A nanobody against dihydroneopterin aldolase

The starting design is a nanobody modeled against 7,8-dihydroneopterin aldolase/epimerase/oxygenase from an unclassified Nitratiruptor.

Target: MEYTIRLEQLYFDAIIGILPQERSNPQPLEIFLEVVYEKKEDFVDYALLETLILHHFQERRFQLLEEALEETLFLIKKRFPSVKKATMRIKKPTILSHCVPSVSLSLNFS

Starting nanobody: QVQLQESGGGLVQAGGSLRLSCAASGRTNHIIEMGWYRQAPGKERELVATIDVEDTLKYADSVRGRFTIARDNAKNTVYLQMNSLNPEDTAVYYCNAKRIFNRRGGTEDYWGQGTQVTVSS

Modelled complex:
Amino acid sequence: MEYTIRLEQLYFDAIIGILPQERSNPQPLEIFLEVVYEKKEDFVDYALLETLILHHFQERRFQLLEEALEETLFLIKKRFPSVKKATMRIKKPTILSHCVPSVSLSLNFS
Amino acid sequence: QVQLQESGGGLVQAGGSLRLSCAASGRTNHIIEMGWYRQAPGKERELVATIDVEDTLKYADSVRGRFTIARDNAKNTVYLQMNSLNPEDTAVYYCNAKRIFNRRGGTEDYWGQGTQVTVSS
């Protein structure tokens, strides 16, 4: 049986980006995650997904959003082998004056 | 806010094995690392082994190859399998959990009460 987990509006501050002020000042991020997995004997714990994402961003201090997306989705697959598909979107709500930029990635691990 | 319940300590002959267990309860969301430290009489507390939420392992050089840390399916419990014990492993073993408490990644540590491991020659 196939299940979908969503983390909607995951908020935290992180060092991310290439601009000088981004390298030294944490900025708020808003993250969406959707994970599709096939449940057999285990399940994907959404509290653990939250903790994993938060820890990884704090440790890696990513420069590129694309790098953050790629590494985090592969980390999720590695930690939860039953995951079949995952989509993540990262928003930087405060970096621009007139809009909220975002980047997303969808991977199919089947 | 996090309570750590240790078990598995005791007296063992040199060359023997023990398995320590530590279960976390209470506010266990956002625990990012758990592990074991030890303190022998007259010595400073030292790291023995840790495992983080990404399954990254750390071991003290003195226990590498003899001790194994693992996390079970509950992820709130860690085990320390201690093999080939020698008298220098005699110490109080403390469970530690590191938890993120704010949105900027600030951390705080929680400690168990300690469990005595005594290795007789």

Residues are numbered sequentially along each chain, without an antibody numbering scheme. All structures and binding effects here are computed, and none has been tested experimentally.

The nanobody's CDR1 and CDR2 loops sit against a helical face of the target, with binder H30 at target E50 and T51, and binder I32, V53 and E54 around target H55. In CDR3, I100 rests on target L54, while R103 and R104 form salt bridges with target D13. Each design below is made from the best so far, called the parent.

1. Is the H30L, I31R, R103V, R104Y variant a stronger binder than the parent? Prediction: No, far weaker. No reliable pose emerges. The changes remove the side chains that hydrogen-bond to target E50 and pair with target D13, but the blame cannot be divided among them.

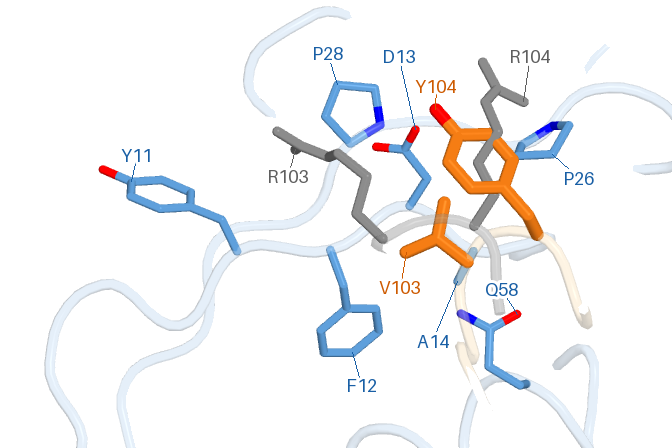
R103V and R104Y overlaid on the parent's pose near target D13 and P26, with old side chains gray, new ones orange and target residues blue. Here and below, any dashes link polar atoms that lie close in one sampled model; the text follows the consensus of the predictions, so the two can differ.

2. Is the I32N variant a weaker or stronger partner for the target? Prediction: Much weaker, it appears. Binder I32 lies against target H55, and with asparagine there the model finds no convincing pose. That one contact does not explain so large an effect.

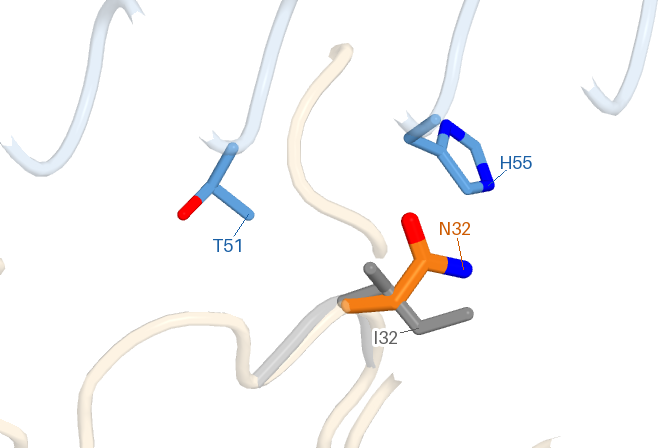
I32N overlaid on the parent's pose, beside target T51 and H55.

3. Does the I32S, V53I, E54R, R103K variant lose affinity for the target? Prediction: No, it gains affinity and becomes the parent. Binder S32 still touches target H55, and the larger I53 adds contact with target T51 and a backbone hydrogen bond to target R79. Binder R54 keeps the hydrogen bond to target H56 and extends to target L52 and E59, while binder D52 now hydrogen-bonds to target H55. Binder K103 gives up the salt bridge to target D13 but keeps their backbone bond and lies along target Y11 and F12. Broader packing may explain the gain, though no change is isolated.

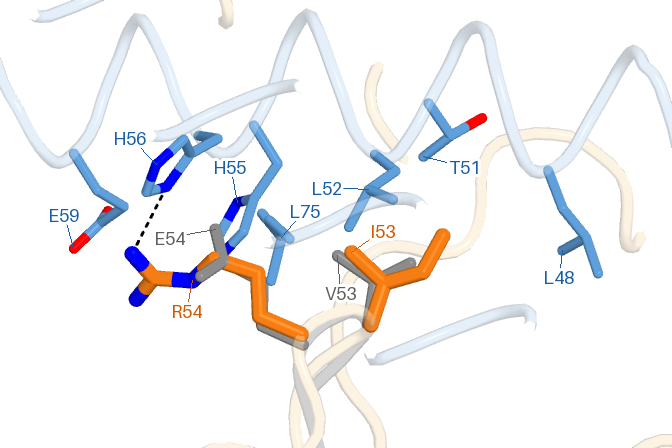
E54R and V53I among target T51, L52, H55, H56 and E59.

4. Is the I31S, I100N variant a stronger binder than the parent? Prediction: No, much weaker. The pose becomes uncertain. Binder I31 only grazes target T51, whereas I100 covers target L54 and H55, so losing that hydrophobic contact is the likelier cause.

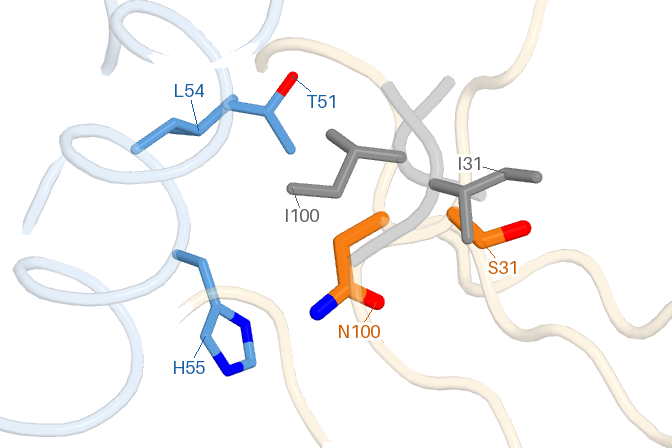
I100N and I31S overlaid on the parent's pose, near target T51, L54 and H55.

5. Is the D52N, R54E variant a weaker or stronger partner? Prediction: Apparently neither, so the parent stays. Binder N52 loses the hydrogen bond to target H55, but binder E54 bonds to both target H55 and H56, perhaps compensating. Position 54 seems able to take either charge.

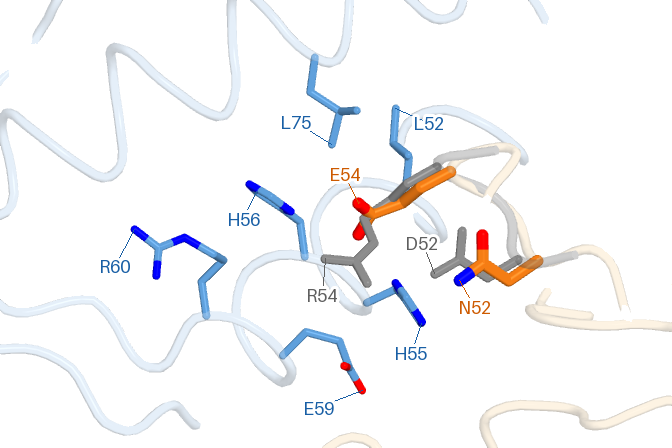
R54E and D52N near target H55, H56 and E59.

6. Does the I100T, K103R variant lose affinity? Prediction: Yes, affinity is lost. Binder R103 makes the same contacts as the lysine, but the smaller T100 holds only target L54 and lets go of H55. Binder R104 also stops packing against target D13. Thinner packing may be the cost.

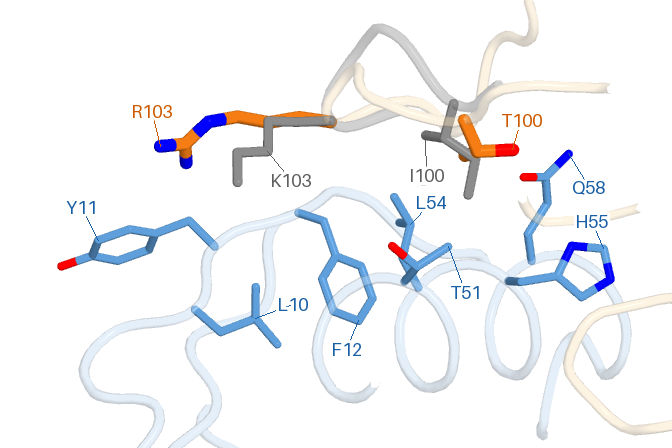
K103R and I100T near target Y11, F12, L54 and H55.

7. Is the H30R, S32P, R54Q, K103R variant a stronger binder than the parent? Prediction: No, far weaker. The model cannot place it with confidence. Proline could distort CDR1 beside target H55, but all three loops change at once.

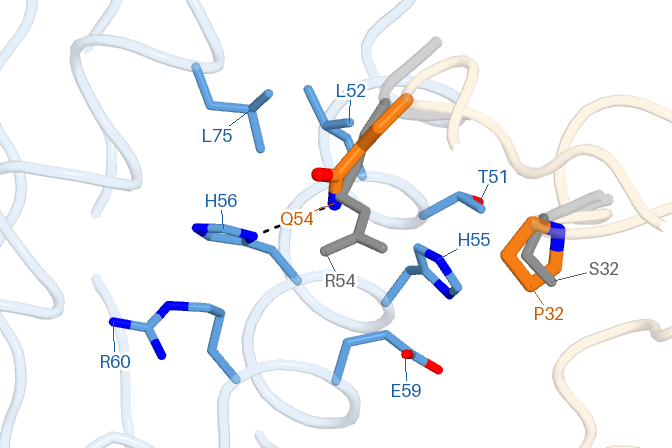
R54Q and S32P with target T51, H55, H56 and E59.

8. Is the I31V, S32P, D52W, G105D variant a weaker or stronger partner? Prediction: Much weaker, it appears. No dependable pose is found. Besides the proline, a bulky tryptophan replaces the aspartate that hydrogen-bonds to target H55, and either might disrupt the fit.

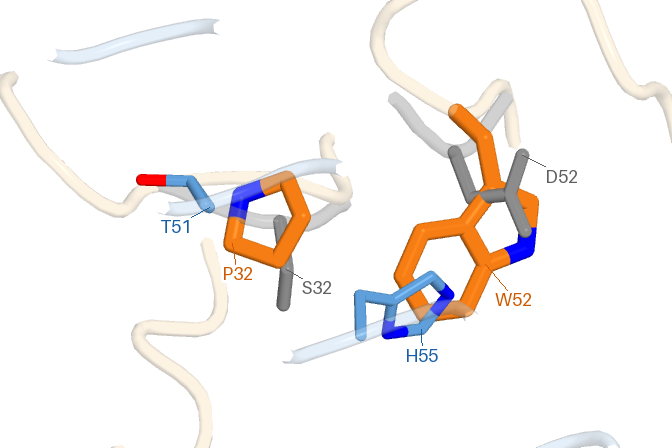
D52W and S32P overlaid on the parent's pose, beside target T51 and H55.

9. Does the G105V variant lose affinity? Prediction: Yes, affinity drops. The glycine only brushes target Q58, while valine packs against both target Q58 and P26. However, binder K103 leaves target F12, and binder R104 loses its packing and salt bridge with target D13. The loop seems to shift at its neighbors' expense.

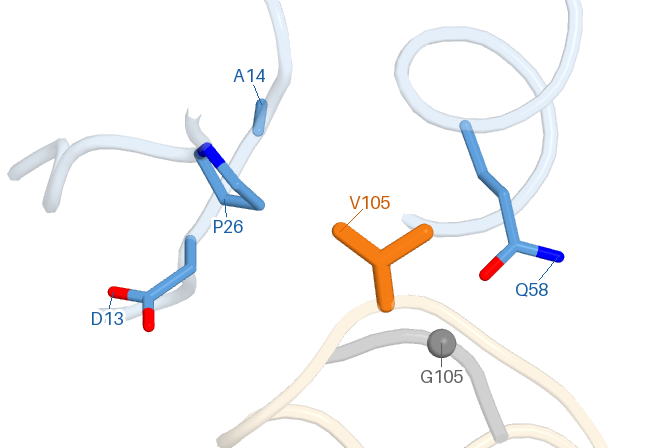
G105V near target D13, P26 and Q58.

10. Is the G105V, G106E variant a stronger binder than the parent? Prediction: Yes, stronger, and both changes carry forward. Binder V105 now nestles against target F12, L54 and Q58, a more hydrophobic setting, although the R104 salt bridge and some packing by binder I100 and K103 are lost. G106E is the only difference from design 9, yet E106 makes no lasting target contact. It may shape the loop so that the valine seats better.

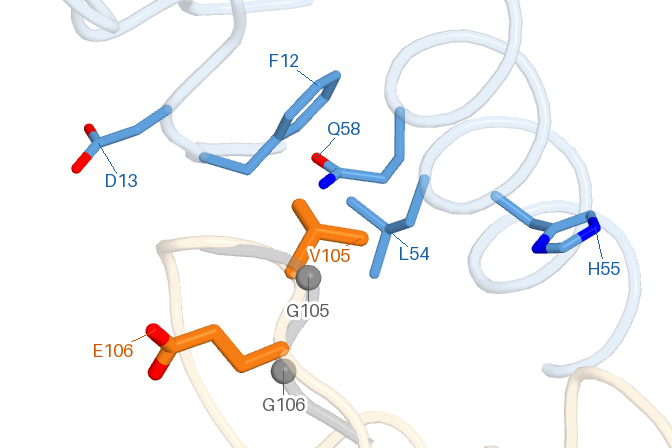
G105V and G106E near target F12, L54 and Q58.

11. Is the S32T, D52T, R54N, V105A variant a weaker or stronger partner? Prediction: Far weaker, it appears. Both threonines touch target H55, but the hydrogen bond from binder position 52 is gone. The shorter N54 still bonds to target H56 but misses target L52 and E59, and A105 no longer reaches target F12 or L54. These losses probably add up.

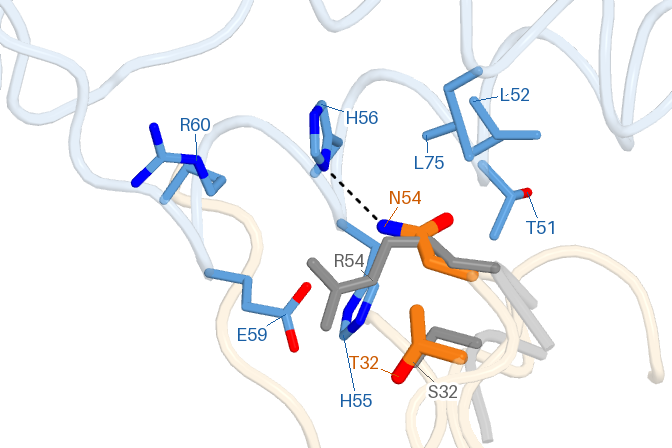
R54N and S32T near target L52, H55, H56 and E59.

12. Does the R54L, D55Y, I100T, K103V variant lose affinity? Prediction: Yes, a great deal. The model settles on no clear pose. Leucine cannot keep the side-chain hydrogen bond to target H56, and threonine offers target L54 less hydrophobic surface, though neither is tested alone here.

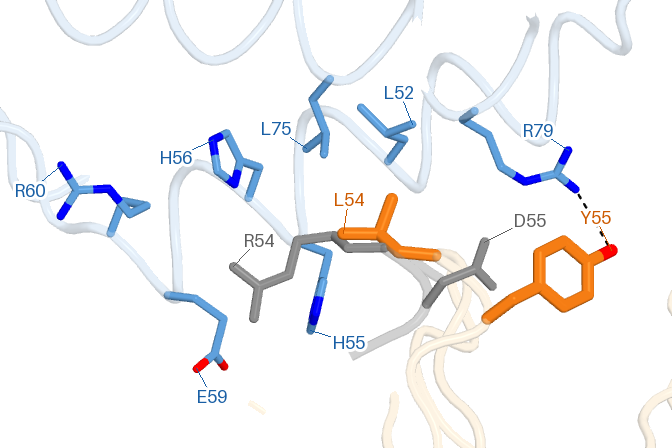
R54L and D55Y near target H55, H56 and R79.

13. Is the R54I variant a stronger binder than the parent? Prediction: No, weaker. Isoleucine keeps the contacts with target L52 and L75 but loses target H55, H56 and E59. Since arginine and glutamate both serve here, the site seems to need reach and a hydrogen-bonding tip.

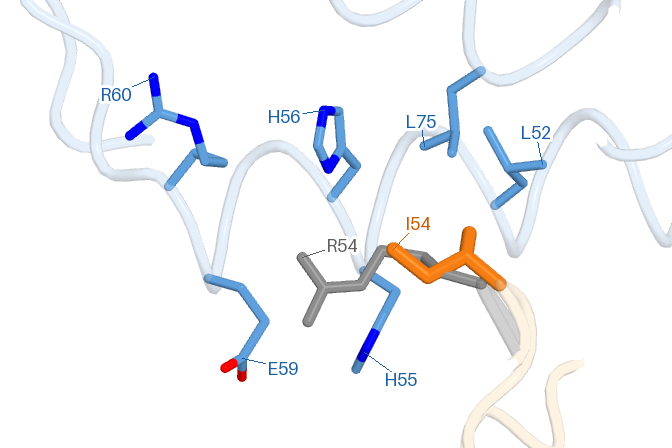
R54I among target L52, H55, H56, E59 and L75.

14. Is the S32A, I53V, R104L, V105I variant a weaker or stronger partner? Prediction: Much weaker, it appears. Binder A32 and V53 keep their packing, but the backbone bond to target R79 disappears. In CDR3, L104 has no stable contact, I105 misses target L54, and K103 loses its backbone bond to target D13. Even mostly conservative changes may loosen two loops together.

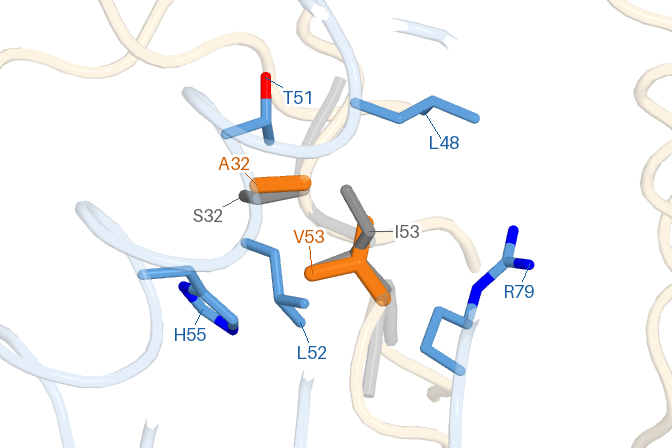
I53V and S32A near target T51, L52, H55 and R79.

15. Does the R104I variant lose affinity? Prediction: Yes, a large amount. Binder R104 only skims target D13 and Q58, and isoleucine makes no lasting contact, so direct contacts hardly explain the drop. Arginine may help through longer-range attraction to D13 or through loop shape.

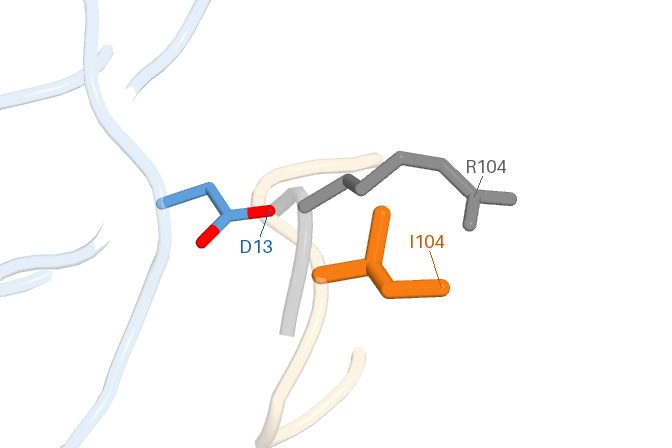
R104I beside target D13.

16. Is the H30G variant a stronger binder than the parent? Prediction: Yes, stronger, and it becomes the parent. Glycine gives up the histidine's hydrogen bond and packing with target E50, but its backbone bonds to target T51, and binder I100 regains target H55. Removing the side chain may let CDR1 settle closer.

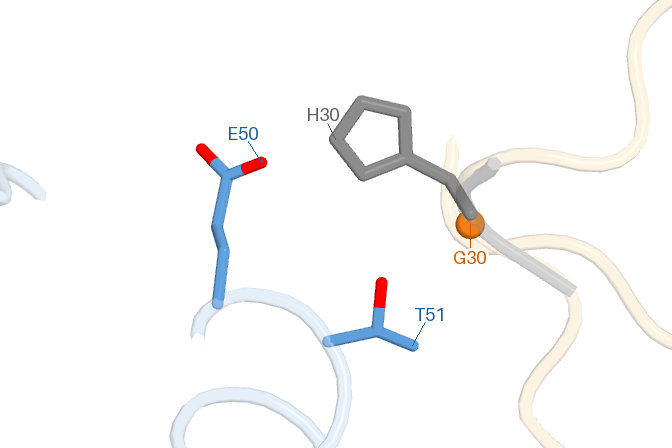
H30G beside target E50 and T51.

17. Is the G30I, I100P variant a weaker or stronger partner? Prediction: Far weaker, it appears. No trustworthy pose remains. Isoleucine may crowd the backbone's approach to target T51, while proline constrains CDR3 and replaces the side chain covering target L54 and H55.

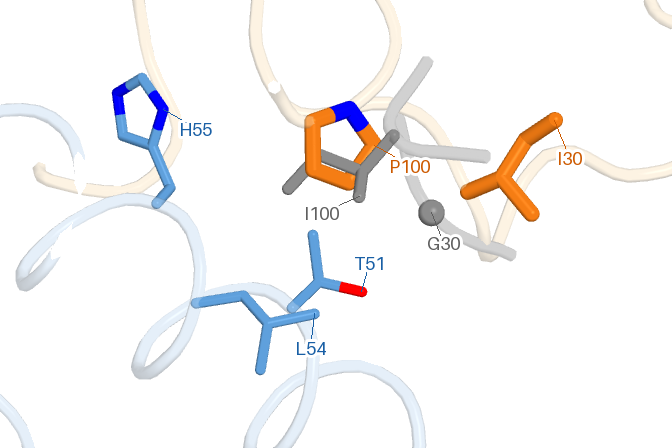
I100P and G30I overlaid on the parent's pose, near target T51, L54 and H55.

The best overall is design 16, which carries H30G, I32S, V53I, E54R, R103K, G105V and G106E. Its modeled interface is confident, and it is predicted to bind far better than the start.

Final nanobody: QVQLQESGGGLVQAGGSLRLSCAASGRTNGISEMGWYRQAPGKERELVATIDIRDTLKYADSVRGRFTIARDNAKNTVYLQMNSLNPEDTAVYYCNAKRIFNKRVETEDYWGQGTQVTVSS

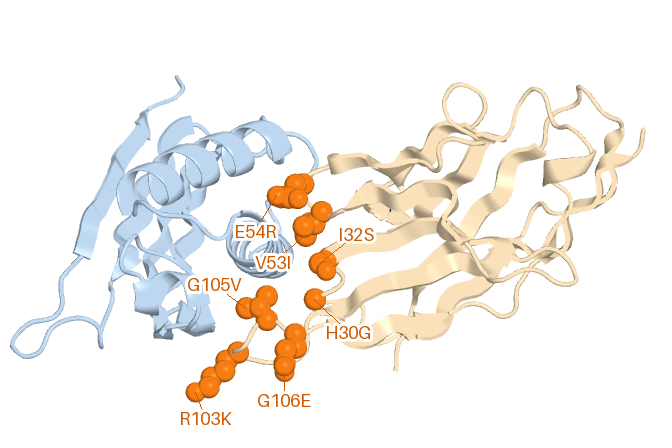
The final complex, with the target pale blue, the binder pale orange and side chains that differ from the start as orange spheres.

The predictions favor a binder that surrounds target H55 on its helix. Binder S32, D52, I53, R54 and I100 all touch it, with D52 supplying a hydrogen bond. Position 54 suits a long polar side chain that bonds to target H56 while lying across target L52 and L75. Hydrophobic side chains fit at binder 53, against target T51 and L52, and at binder 100 and 105, around target L54, although valine at 105 helps only alongside E106. Backbone hydrogen bonds add support, from binder G30 to target T51, binder I53 to target R79 and binder K103 to the target's strand at D13.

On their own, asparagine at binder 32 and isoleucine at 54 or 104 are predicted to weaken binding, so R104 is worth keeping despite its faint contacts. Proline at binder 32 or 100 and polar replacements for I100 also look best avoided, though they were tried only alongside other changes.